Reading side-chain changes in a minibinder for an Amycolatopsis STAS domain protein

The target is a STAS domain-containing protein from Amycolatopsis.

Target sequence: MLPGQRVPGEKPDLAVSTCRRKDGVLILTAVGEIDAATVGRFRTELSGACVKGRHVILDLSGVGFLSCAGLQALEEANAASPRFSVIVKTALVSRILDVSGVGADLDVRWDVEDVML

Starting binder sequence: SKEELKREDEELHKLLKKSVADLGKAIKRAKKAGASKKDLRKLRSILKKARKTLPKIKKNLGTDAAIVQSGQVYSLQKQAEEILR

Computed backbone of the complex, before any changes:
Amino acid sequence: MLPGQRVPGEKPDLAVSTCRRKDGVLILTAVGEIDAATVGRFRTELSGACVKGRHVILDLSGVGFLSCAGLQALEEANAASPRFSVIVKTALVSRILDVSGVGADLDVRWDVEDVML
Amino acid sequence: SKEELKREDEELHKLLKKSVADLGKAIKRAKKAGASKKDLRKLRSILKKARKTLPKIKKNLGTDAAIVQSGQVYSLQKQAEEILR
Repeated sequence: MLPGQRVPGEKPDLAVSTCRRKDGVLILTAVGEIDAATVGRFRTELSGACVKGRHVILDLSGVGFLSCAGLQALEEANAASPRFSVIVKTALVSRILDVSGVGADLDVRWDVEDVML
Repeated sequence: SKEELKREDEELHKLLKKSVADLGKAIKRAKKAGASKKDLRKLRSILKKARKTLPKIKKNLGTDAAIVQSGQVYSLQKQAEEILR
């Protein structure tokens, strides 16, 4: 007898949405957890957004955890688009970026409005 | 501020501990899937090092040592993920 592996969750484990700001910037907003179960979708969405020359803002303010593979996806996006910014508002994600060293190479901002075309 | 840093270090430690446990499970699955003996040896070495470092982090929460040790576990997990693909 095994209890259900899944705790009944009313929220998705990761939701990614996109919108275009009036100045042409593409904003990806991620909410939830970026872990082994979700990182494939996260990477796909992020790589699709980061075409050469496009200005992309990735909003991680709603992200509670960011795995090693998630950090690799950020590094790949940053290399693919020199106009790539990341919004971070939680102490835990900020700490993960610091501990990993990945944050030193990223344009990390507090608000989407802090990123101007 | 010192209390916040210790709390943040403790949260990160819990997540790293879970990730290391998950690595142990991933190695078992890789063995069943036919991973090479060379890859399994590397993965088991990484797991052993990560398991040794976790209690040091717990002892050092809120200090510079915990930051360094957390980075070491993160680097080991990155190496394991490269092998597991």

All structures and binding outcomes here are computed predictions, and none has been checked by experiment.

Q: What does L12Q, in the binder's first helix, do to the starting design?

A: Predicted binding is weaker. A hydrophobic side chain becomes polar, but neither design can be placed reliably on the target, so contacts cannot explain the result. The start remains the parent, the design on which the next change is made.

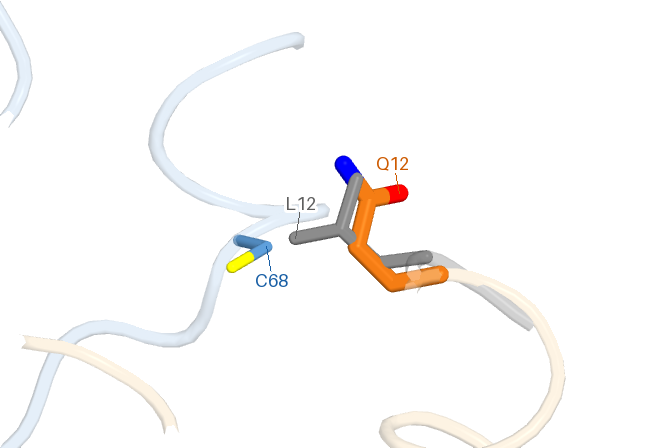
L12Q near target C68, with the old binder laid onto the new pose, the old side chain gray, the new one orange and the target blue. Throughout, dashed lines are the polar contacts of just the one model drawn; the description keeps to bonds found in a majority of the models.

Q: How does N60D, in the second helix, fare?

A: It is expected to hurt, and is dropped. An amide becomes a negative charge, but the binding position is still uncertain and the cause is unclear.

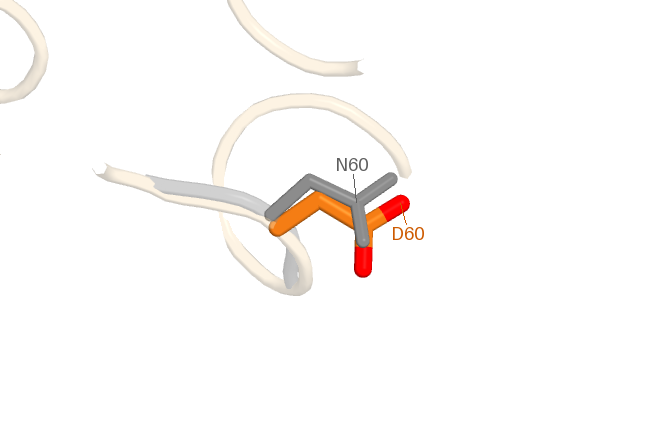
N60D, with the old binder laid onto the new pose and no target residue near enough to draw.

Q: What happens with L15K in the first helix?

A: Predicted affinity rises sharply, and the binder now takes a well-defined position. K15 forms a salt bridge with target E33 and rests against target F65. Lysine probably suits this spot because its hydrocarbon stem can meet the aromatic ring while its tip supplies a charge that leucine lacks. This variant becomes the parent.

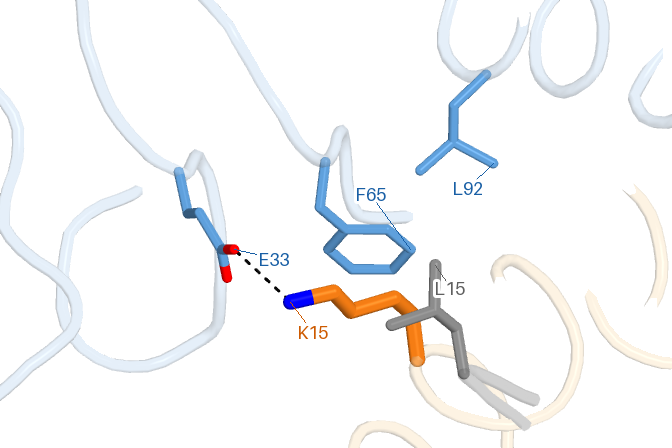
L15K with target E33, F65 and L92.

Q: What about D9Q in the first helix together with G71F in the third?

A: The modelled interaction gets weaker. Binder D9 has a salt bridge to target R95, whereas Q9 only grazes target L92. G71 lies at the edge of target V99, while F71 meets F65, S67 and C68, with the binder sitting differently. The lost charge pair or the added bulk could be responsible, and neither change is kept.

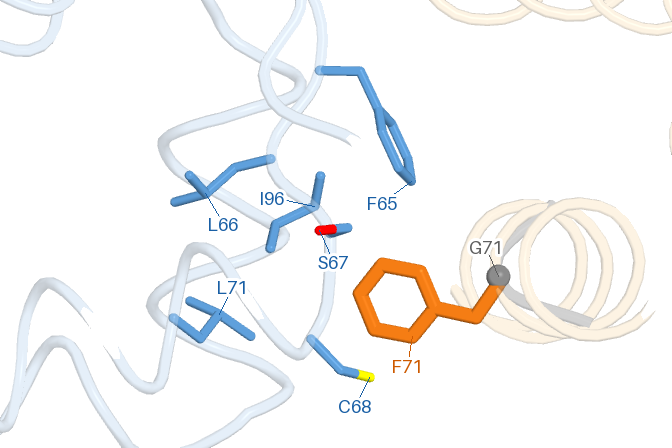
G71F with target F65, S67 and C68, the old binder laid onto the new pose.

Q: Does I67L, in the third helix, make a difference?

A: Predicted binding is about the same. I67 lies against target R95 and V99. Leucine keeps only R95, while binder E81 gains contact with target Q72, so the shifts may offset each other. The parent stays.

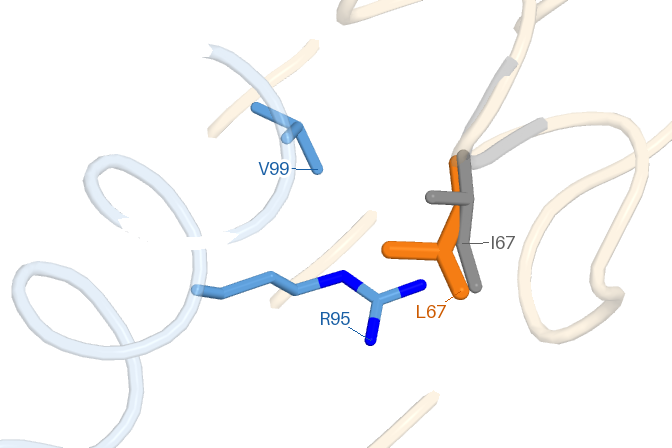
I67L with target R95 and V99.

Q: What follows from pairing I67V with Y74F, both in the third helix?

A: Predicted affinity falls. The shorter V67 scarcely reaches target R95 and V99, and binder S70 loses its contact with V99. F74 keeps the tyrosine's contacts with target C68, L71, I96, V99 and S100, but has no hydroxyl to hydrogen-bond to the L66 backbone. Either change could account for the fall, and both are set aside.

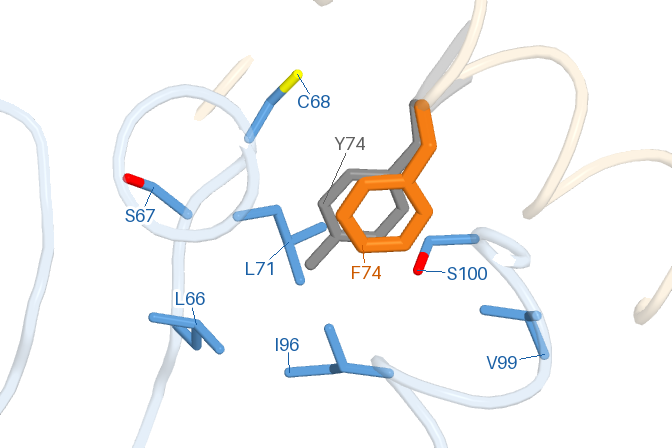
Y74F among target L66, C68, L71, I96, V99 and S100.

Q: How does the binder respond to Y74T alone?

A: Predicted binding is much weaker, and the binder no longer has a reliable placement. Threonine is probably too short to fill the largely hydrophobic patch around target L71, I96 and V99 as a ring does. The parent keeps Y74.

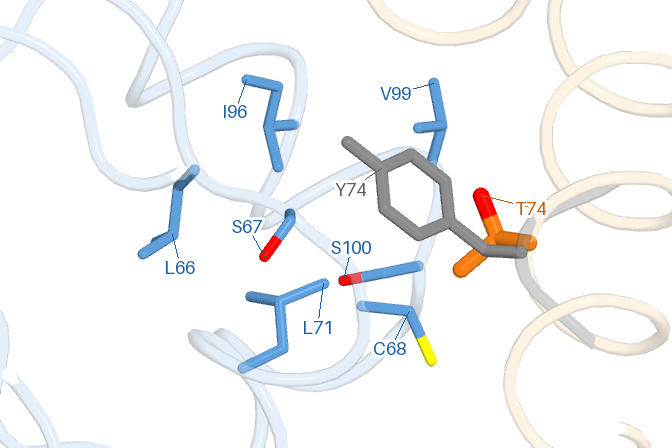
Y74T laid onto the earlier design's pose, with target L66, C68, L71, I96 and V99.

Q: And if Y74F is combined with K78N, one helical turn away?

A: The modelled interaction gets far weaker. In the parent, Y74 bonds to the target's L66 backbone and K78 brushes target C68, Q72 and E75. The variant cannot be positioned with confidence, so its contacts cannot divide the blame. The parent is unchanged.

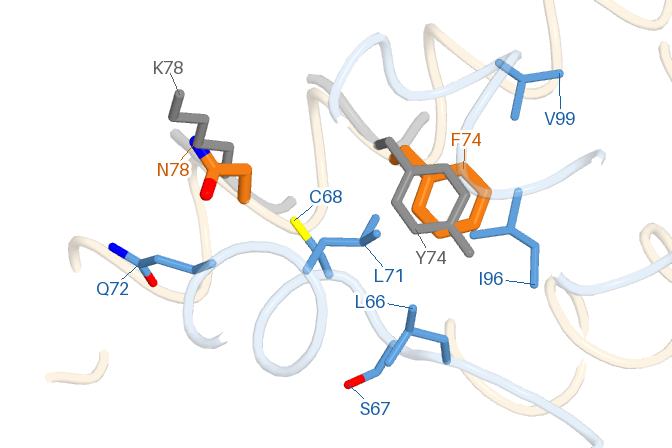
Y74F and K78N with target L66, C68, L71, Q72, I96 and V99.

Q: What does L5Q do near the start of the first helix?

A: Predicted affinity holds level. Glutamine makes fuller contact with target R95 than leucine does, without any evident benefit, so L5 stays.

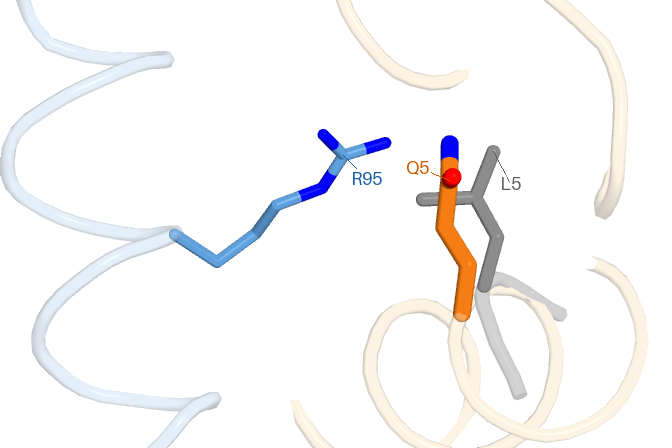
L5Q beside target R95.

Q: How does K78Q compare with the parent?

A: It is expected to hurt. Q78 settles against target C68 but gives up lysine's light contacts with Q72 and E75. Losing a positive charge near E75 might matter in this parent, though such faint contacts offer no firm explanation. K78 is retained.

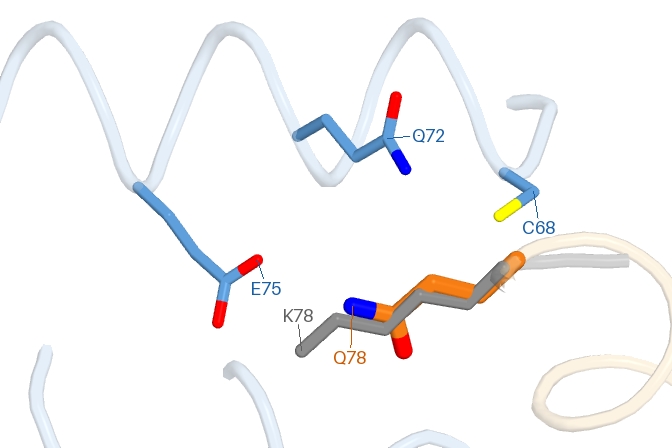
K78Q with target C68, Q72 and E75.

Q: What comes of G71V with Q77L, both in the third helix?

A: Predicted affinity falls steeply, and no dependable binding position remains. In the parent, G71 is just within reach of target V99 and Q77 leans on target C68. Valine may crowd a close approach that glycine allows, which would also fit the G71F variant, but neither replacement is tested alone. Both changes are discarded.

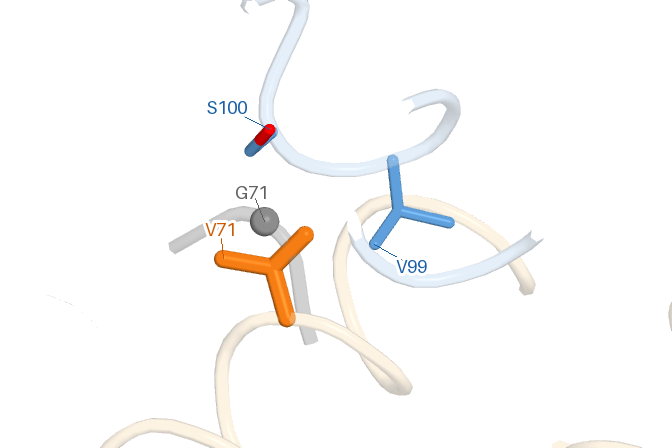
G71V with target V99 and S100.

Q: What is the effect of I67Y?

A: Predicted binding is stronger. Tyrosine keeps isoleucine's contacts with target R95 and V99 and extends to D98. A long ring with a polar tip seems to suit this spot, where a hydrophobic residue adjoins charged ones. Y67 joins K15 in the new parent.

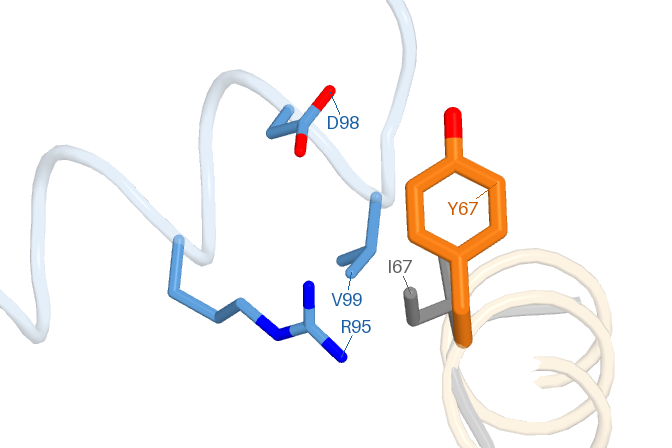
I67Y with target R95, D98 and V99.

Q: What happens when E8I, in the first helix, accompanies Y74F?

A: The modelled interaction gets much stronger, and both changes enter the parent. Binder E8 touches target A91, while I8 lies against both A91 and R95. F74 loses the hydrogen bond to the target's L66 backbone and the contact with S67, but stays seated among C68, L71, I96, V99 and S100.

Isoleucine plausibly offers a better nonpolar surface to the alanine and the arginine's stem. It is tempting to credit E8I, since the earlier variants containing Y74F fare poorly, but they have different partner changes and a different parent. Neither change is isolated.

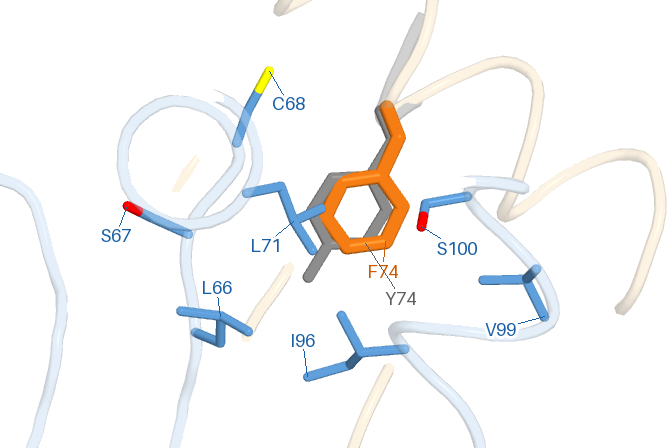
Y74F with target L66, S67, C68, L71, I96, V99 and S100.

Q: How does K78N fare on this parent?

A: Predicted affinity hardly moves, so K78 stays. Asparagine trades lysine's glancing contacts for closer contact with target C68 and a hydrogen bond to Q72, which may compensate. The same F74 and N78 pair does very badly before I8 and Y67 are present, so its effect appears to depend on the rest of the interface.

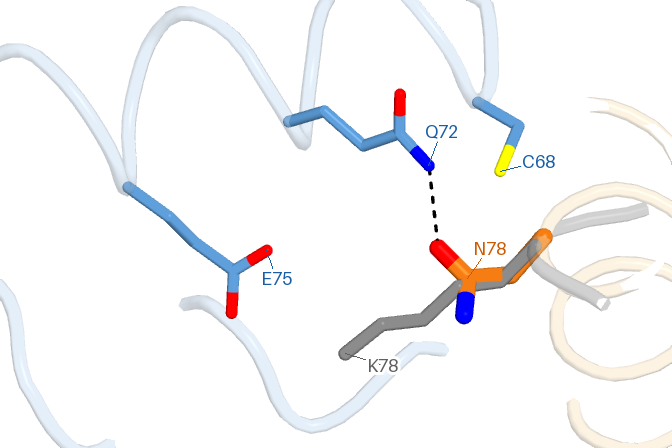
K78N with target C68, Q72 and E75.

Q: What does Y67K do?

A: The modelled interaction is essentially unchanged. In this parent, Y67 contacts target R95, D98 and V99 and hydrogen-bonds to both the side chain and backbone of D98. Lysine loses R95, keeps V99 and forms a salt bridge with D98, apparently a comparable way to engage that acid. Y67 remains.

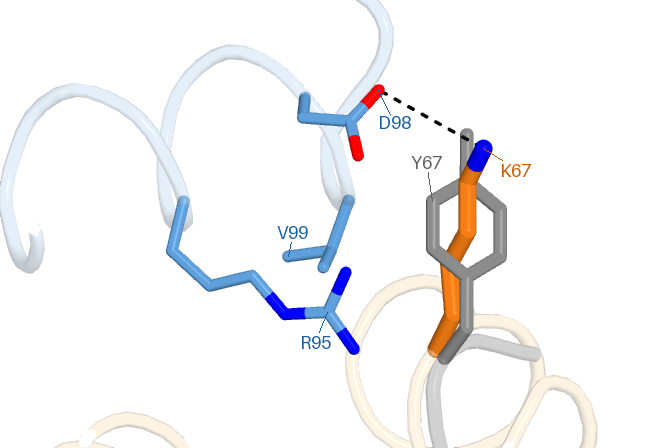
Y67K with target R95, D98 and V99.

Q: Does shortening a first-helix side chain with E11D matter?

A: It is expected neither to help nor to hurt. Both acids rest against target L92, so the extra length seems unimportant. The parent keeps E11.

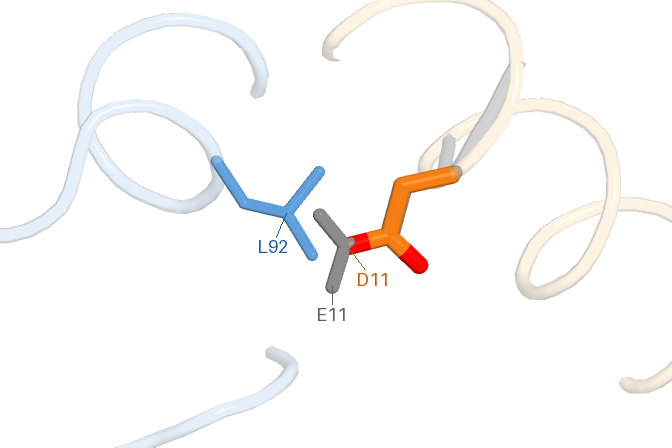
E11D beside target L92.

Q: What about R85Y, in the loop at the binder's C-terminus?

A: Predicted binding stays much the same. R85 only skims target Q72, and tyrosine finds no lasting contact. Binder E81 gains contacts with target C68 and A69, with no net advantage, and the change is not kept.

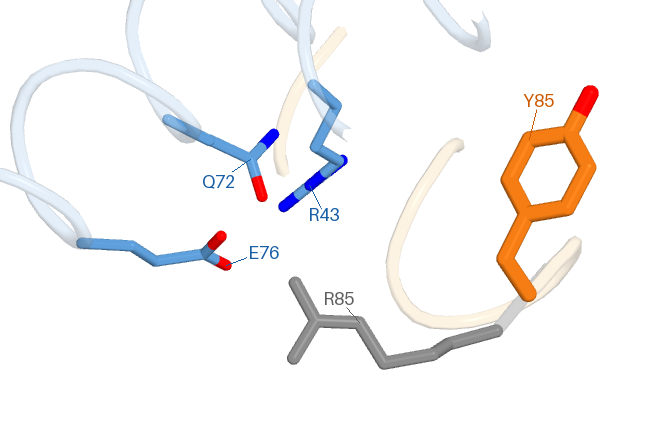
R85Y with target R43, Q72 and E76.

The best design overall carries E8I, L15K, I67Y and Y74F. Its interface is confidently modelled, and its predicted binding is far stronger than that of the start.

Final binder sequence: SKEELKRIDEELHKKLKKSVADLGKAIKRAKKAGASKKDLRKLRSILKKARKTLPKIKKNLGTDAAYVQSGQVFSLQKQAEEILR

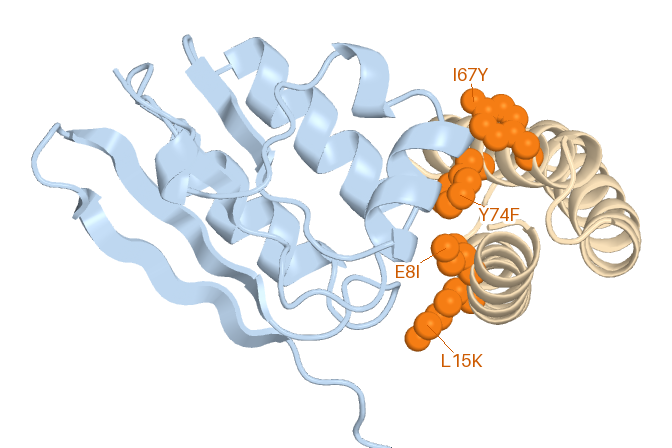
The final complex, with the target pale blue, the binder pale orange and the side chains that differ from the start as orange spheres.

The predictions favor a binder that meets this target with its first and third helices. On the first, they favor lysine at 15, pairing with target E33 beside F65, and the best design keeps an acid at 9 opposite target R95. Nonpolar L5, I8 and L12 cover target A91, L92, R95 and I96, although the support for I8 comes only jointly with F74. Either acid serves at 11, and binder D22 touches target A36.

On the third helix, they favor an aromatic ring at 74, seated among target C68, L71, I96, V99 and S100. Position 67 does best with a long side chain, tyrosine or lysine, that covers target V99 and reaches D98. Binder S70 and Q77 flank the ring, against target V99 and C68 respectively.

The predictions argue against threonine at 74, leucine at 15 and, in the parents tested, glutamine at 12 or 78 and aspartate at 60. Bulk at 71, valine at 67, leucine at 77 and loss of the acid at 9 also call for caution, though each appears only alongside another change.